Engineer: The target is an MmcQ/YjbR family DNA-binding protein from Maricaulaceae: MSVLNGWPELRAFALALDLPKVEDSVSWGNPGLKAHGKLWTWWAPQEYADAPVFKVAAEEREFLLEAAPDAFFITDHHRPYGLILMRPEAFDPDWARSNLFRVWRQQAPRRFLKDWDEQNADRLKEFGYDNTP

The starting nanobody, numbered sequentially, is: EVQLVESGGGTVQPGGSLRLSCEVSGTILFIYAMGWDRQAPGKQRELVATISFLGNTKYADSVKGRFAISRDKDKNTVYLEMNNLKPEDTAVYYCDVVYTDSVSGGYRRSWGQGTQVTVSS

Modelled complex:
Amino acid sequence: MSVLNGWPELRAFALALDLPKVEDSVSWGNPGLKAHGKLWTWWAPQEYADAPVFKVAAEEREFLLEAAPDAFFITDHHRPYGLILMRPEAFDPDWARSNLFRVWRQQAPRRFLKDWDEQNADRLKEFGYDNTP
Amino acid sequence: EVQLVESGGGTVQPGGSLRLSCEVSGTILFIYAMGWDRQAPGKQRELVATISFLGNTKYADSVKGRFAISRDKDKNTVYLEMNNLKPEDTAVYYCDVVYTDSVSGGYRRSWGQGTQVTVSS
Repeated sequence: MSVLNGWPELRAFALALDLPKVEDSVSWGNPGLKAHGKLWTWWAPQEYADAPVFKVAAEEREFLLEAAPDAFFITDHHRPYGLILMRPEAFDPDWARSNLFRVWRQQAPRRFLKDWDEQNADRLKEFGYDNTP
Repeated sequence: EVQLVESGGGTVQPGGSLRLSCEVSGTILFIYAMGWDRQAPGKQRELVATISFLGNTKYADSVKGRFAISRDKDKNTVYLEMNNLKPEDTAVYYCDVVYTDSVSGGYRRSWGQGTQVTVSS
């Protein structure tokens, strides 16, 4: 468990994953990163939460909010979307790394992933994807 | 693809203690939580205890103060210490895990085959 001191630290964390097709973004004045041209992770401004935002499936979000309310929360602004926020003072790098890699893959074109997986088997194992037949 | 192996069940007298354990292995990307459900004859399966990846625990009201759940992250093993056992605790106890599957990346929940706990005078 760690503490994030704002967007620059979230950005540094995400970029350290060393994944292609990641670029800086500013949406509605909020700093963030895109993966494969789609919003990936960003920092919600003080008027909502002053916290990192991640994409997540609905069942996963409801579980995290119930099971780990000290680390995860949601605002009315973010609830209509597949999003969750993490409290900066209770940042979990293992979860964040797993989530960011999974979302990066979900946002990628299928052909890109096929080619990337063939060339990056070591990286797949590093992230826990060891599924070759 | 995911295997959950329970052990530690058995027969004890009222007031006795048991320690259940469950080791989880297989195609797991990230474990969100581990826990225990139980099912008594003729009843629906109910949650007994759960522990999240951050160490947060939850218990059924009927077992609070008597049962303690814990986890060994290095071994992907969850334990249930059961103290002051009562006849109404008699049930098959199932280990469960909430995880992301390393094959699909999908959010999953899986249960073990169960271990019998019998509390009889």

Analyst: All structures and binding outcomes here are computed predictions, not measurements.

Engineer: Does the Y107F variant bind more tightly than the starting nanobody?

Analyst: Yes, it is predicted to bind far more tightly, and becomes the incumbent. Either CDR3 ring rests against target E59, E60 and F63, and binder V98 now also reaches F63. Removing the hydroxyl may make the ring cheaper to bury against this helix.

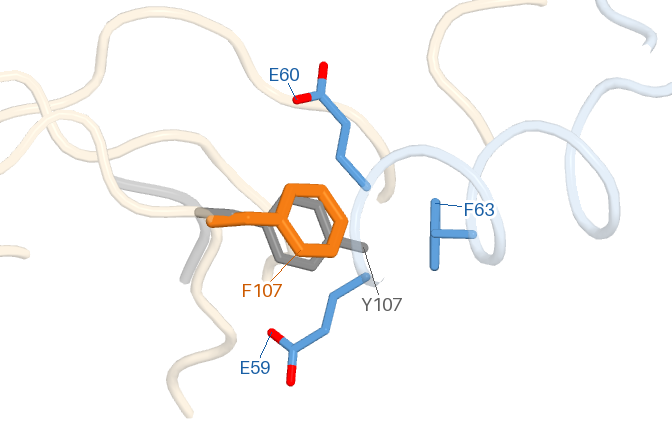
Y107F beside target E59, E60 and F63, with the old side chain gray, the new orange and target residues blue. Each close-up shows one of several predicted models, with close polar atoms joined by dashes; the text goes by what most predictions agree on, which may be fewer bonds.

Engineer: What happens to binding with A33K?

Analyst: Predicted binding deteriorates sharply. This CDR1 position still touches target F63, but binder K58 loses its salt bridge to target E66. A long, charged side chain probably fits poorly beside that hydrophobic ring.

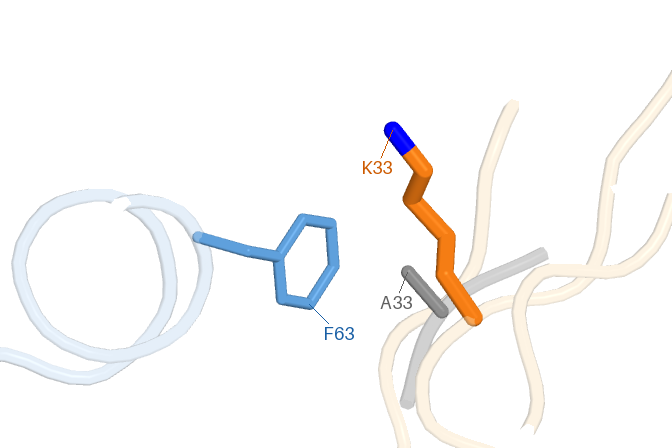
A33K beside target F63.

Engineer: How would you classify L29T+Y32V+L54G?

Analyst: Strongly affinity-reducing, as modelled. Threonine keeps leucine's contacts, but valine at CDR1 position 32 retains only target F63, losing L64, W95 and hydrogen bonds to E60 and R102. Glycine in CDR2 lets go of target D92. Losing tyrosine looks costly, though the mutations aren't separated.

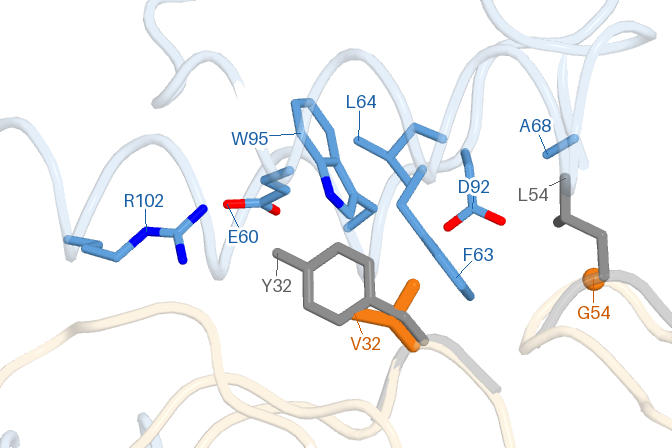
Y32V and L54G among target E60, F63, L64, D92, W95 and R102.

Engineer: Does A33W+S52Y+F53Y gain or lose affinity?

Analyst: It loses much of its predicted affinity. In the incumbent, binder A33 meets target F63, binder S52 grazes target A67, and binder F53 nestles among target L64, F72, D92 and W95. The variant cannot be placed reliably, so crowding by the larger side chains is only a guess.

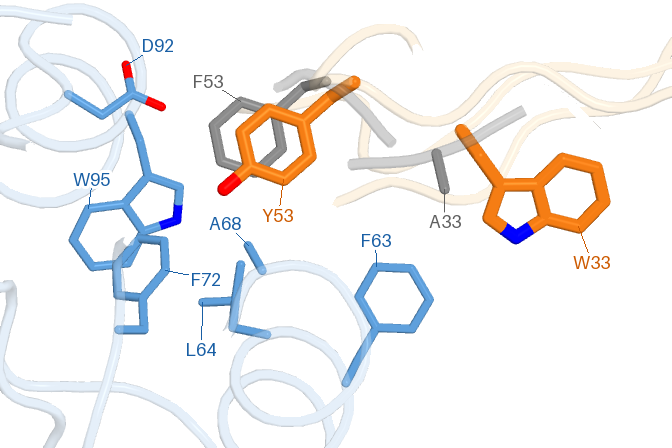
F53Y and A33W with target F63, L64, F72, D92 and W95.

Engineer: True or false: F30Y+S102G+F107M strengthens binding.

Analyst: False; computed binding gets much weaker. Tyrosine adds a hydrogen bond to target D92, glycine nearly abandons target Y129, and methionine keeps phenylalanine's neighbours. Binder Y32 and F53 no longer pack against target W95, which may outweigh the new bond, but no single mutation can be blamed.

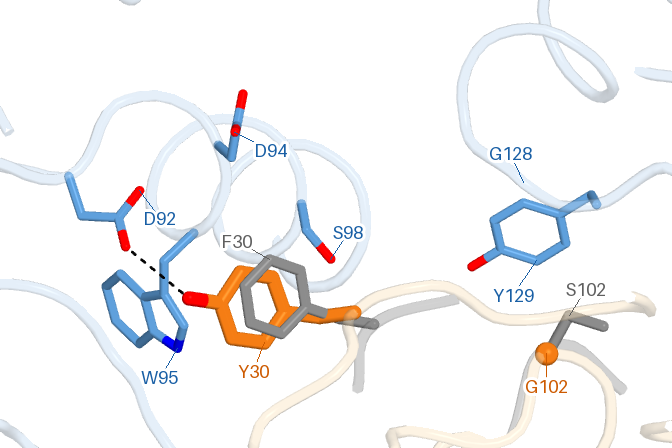
F30Y and S102G near target D92, D94, W95, S98 and Y129.

Engineer: Does G105D bind more tightly than the incumbent?

Analyst: Yes, more tightly by prediction, and it is carried forward. The CDR3 glycine only brushes target R102 and Q106. Aspartate lies against R102, bonds to it through its own backbone, and hydrogen-bonds to target Q106 and Y129. Its negative charge plausibly suits the arginine.

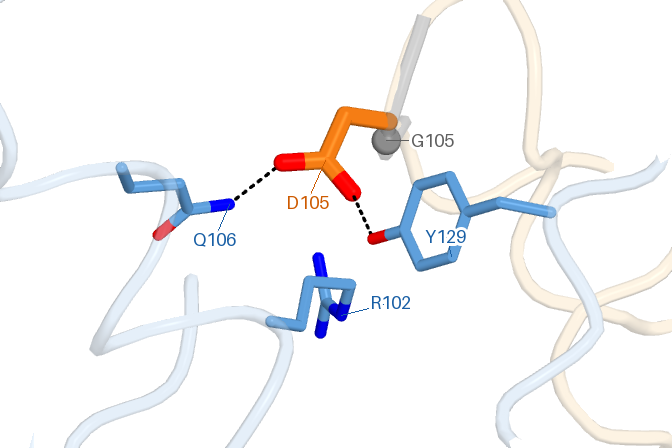
G105D with target R102, Q106 and Y129.

Engineer: What happens when the binder now carries F107Y?

Analyst: Binding is expected to deteriorate greatly. The ring still meets target E59, E60 and F63, but the binder shifts, and its D105 loses hydrogen bonds to target R102 and Y129. This reversal again suggests that the hydroxyl is poorly accommodated.

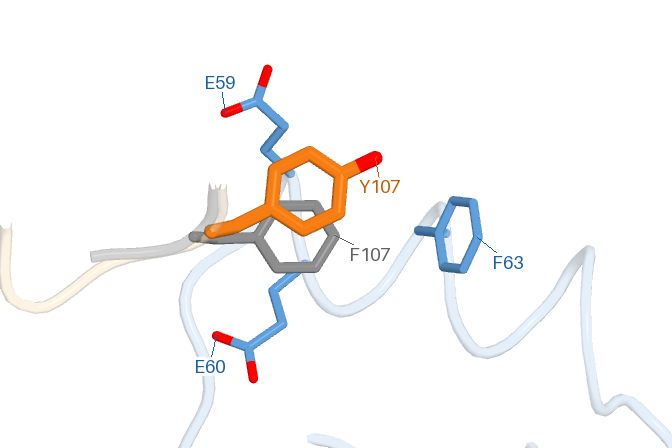
F107Y beside target E59, E60 and F63.

Engineer: Is V98E affinity-enhancing, affinity-reducing or neutral?

Analyst: Strongly affinity-reducing in the prediction. Both CDR3 side chains touch target F63, so the contacts alone don't explain it. The likely cost is stripping water from a carboxylate against a nonpolar ring.

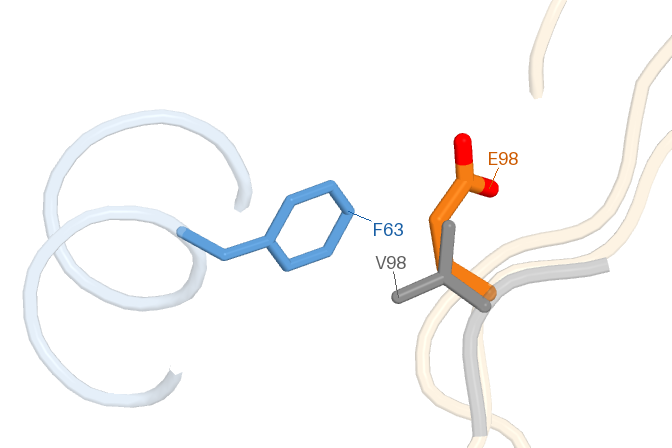
V98E beside target F63.

Engineer: Tell me whether L29K gains or loses affinity.

Analyst: Neither; predicted affinity is about unchanged, so the incumbent stays. Lysine in CDR1 keeps leucine's contact with target G128 and Y129 and hydrogen-bonds to the latter, but brings positive charge near target R102. These effects may cancel.

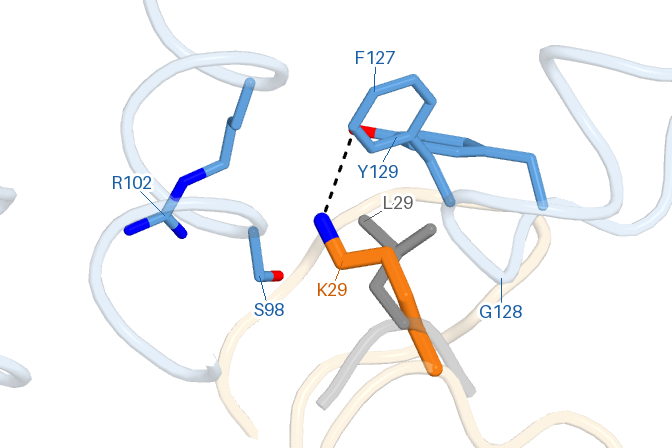
L29K near target R102, G128 and Y129.

Engineer: True or false: L29F+F53M+D105S strengthens binding.

Analyst: False; modelled binding is far weaker. Phenylalanine additionally reaches target F101, but methionine loses target L64, and serine gives up the hydrogen bonds to target R102, Q106 and Y129. Those losses probably dominate, though their shares are unknown.

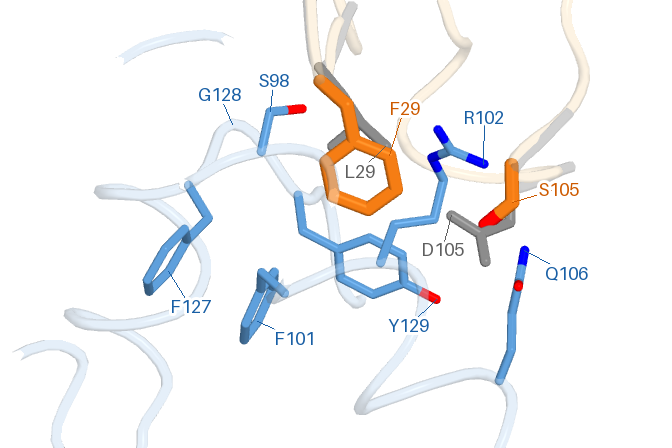
L29F and D105S among target F101, R102, Q106 and Y129.

Engineer: Does Y32I bind more tightly than the incumbent?

Analyst: No, it is predicted to bind less tightly. Isoleucine still touches target E60 and F63, but misses L64 and W95 and cannot supply tyrosine's hydrogen bonds to E60 and W95. This site seems to reward an aromatic ring with a polar tip.

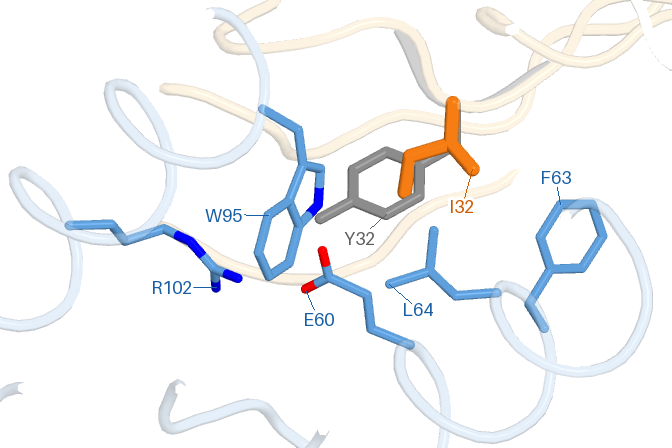
Y32I with target E60, F63, L64 and W95.

Engineer: What does N56M do to binding?

Analyst: Computed binding deteriorates. In CDR2, asparagine skims target A67, A68 and D70, and methionine just A67 and D70. Elsewhere, binder T100 loses contact with target R102, and binder D105 its backbone bond there. L29K shares those losses without a penalty, so the cause is unclear.

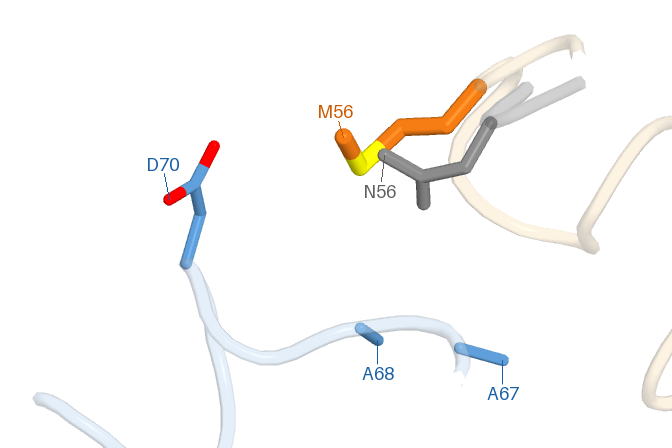
N56M near target A67, A68 and D70.

Engineer: How do you classify K58F?

Analyst: Neutral, as predicted, and it is not kept. This CDR2 lysine forms a salt bridge with target E66, whereas phenylalanine finds no lasting partner. The bridge apparently contributes little, perhaps because water competes for both charges.

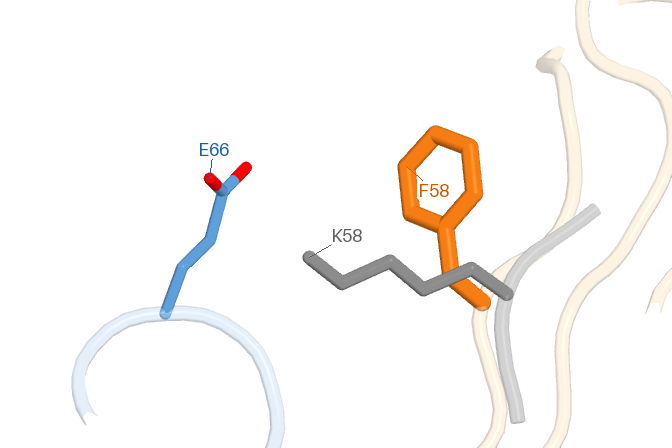
K58F near target E66.

Engineer: Does F53I+K58H+V98T gain or lose affinity?

Analyst: It loses heavily in modelled affinity. Isoleucine keeps target W95 but loses L64 and F72, histidine drops the bridge to target E66, and threonine brings a hydroxyl beside target F63. Since the bridge looks dispensable, suspicion falls on binder positions 53 and 98, without isolating either.

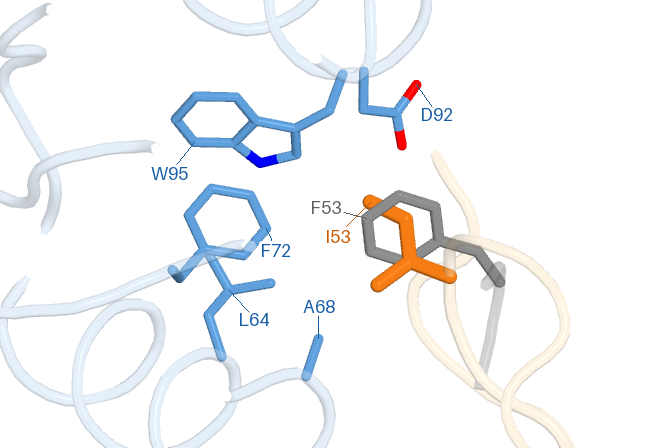
F53I among target L64, F72 and W95.

Engineer: True or false: L29A+S52L+T100I strengthens binding.

Analyst: True, predicted binding improves, making this the incumbent. Where serine only grazes target A67, leucine settles against both A67 and F63. Isoleucine in CDR3 keeps target R102 and adds E60, while alanine retains only target Y129. Added nonpolar contact may outweigh the losses, including binder K58's salt bridge, but the credit belongs to the combination.

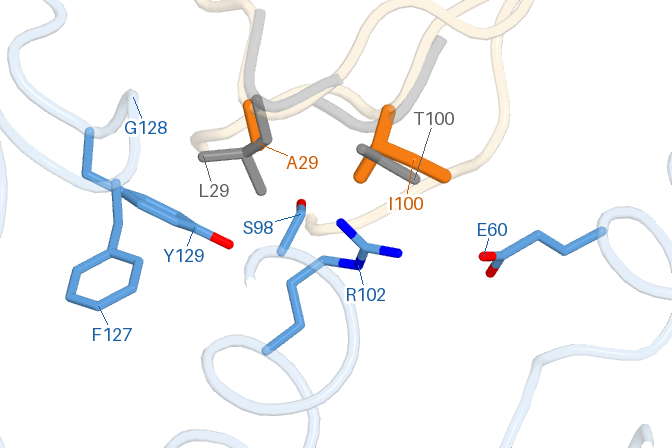
L29A and T100I with target E60, R102, G128 and Y129.

Engineer: Which design is best overall?

Analyst: The one carrying L29A+S52L+T100I+G105D+Y107F, predicted to bind far better than the start, with a confidently modelled interface: EVQLVESGGGTVQPGGSLRLSCEVSGTIAFIYAMGWDRQAPGKQRELVATILFLGNTKYADSVKGRFAISRDKDKNTVYLEMNNLKPEDTAVYYCDVVYIDSVSDGFRRSWGQGTQVTVSS

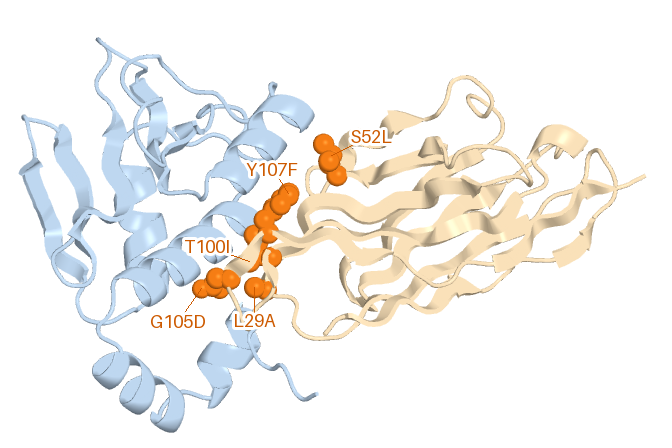
The final complex, with the target pale blue, the binder pale orange and side chains that differ from the start as orange spheres.

Engineer: What does this target want from a binder?

Analyst: The predictions favor hydrophobic cover around target F63, L64, F72 and W95. On the binder, that means phenylalanine at 53 and 107, valine at 98, and tyrosine at 32, where the hydroxyl has partners, with F30 retained against target W95. Binder L52 and I100 are favored jointly with A29. The more polar patch at target R102, Q106 and Y129 favors aspartate at binder position 105.

Binder positions 29 and 58 tolerate some change. The predictions argue against lysine at 33 or glutamate at 98, both beside target F63, and against a hydroxyl at 107, methionine at 56, or a smaller aliphatic residue at 32. Replacing binder F53 also looks risky, although that evidence comes only from combined mutations.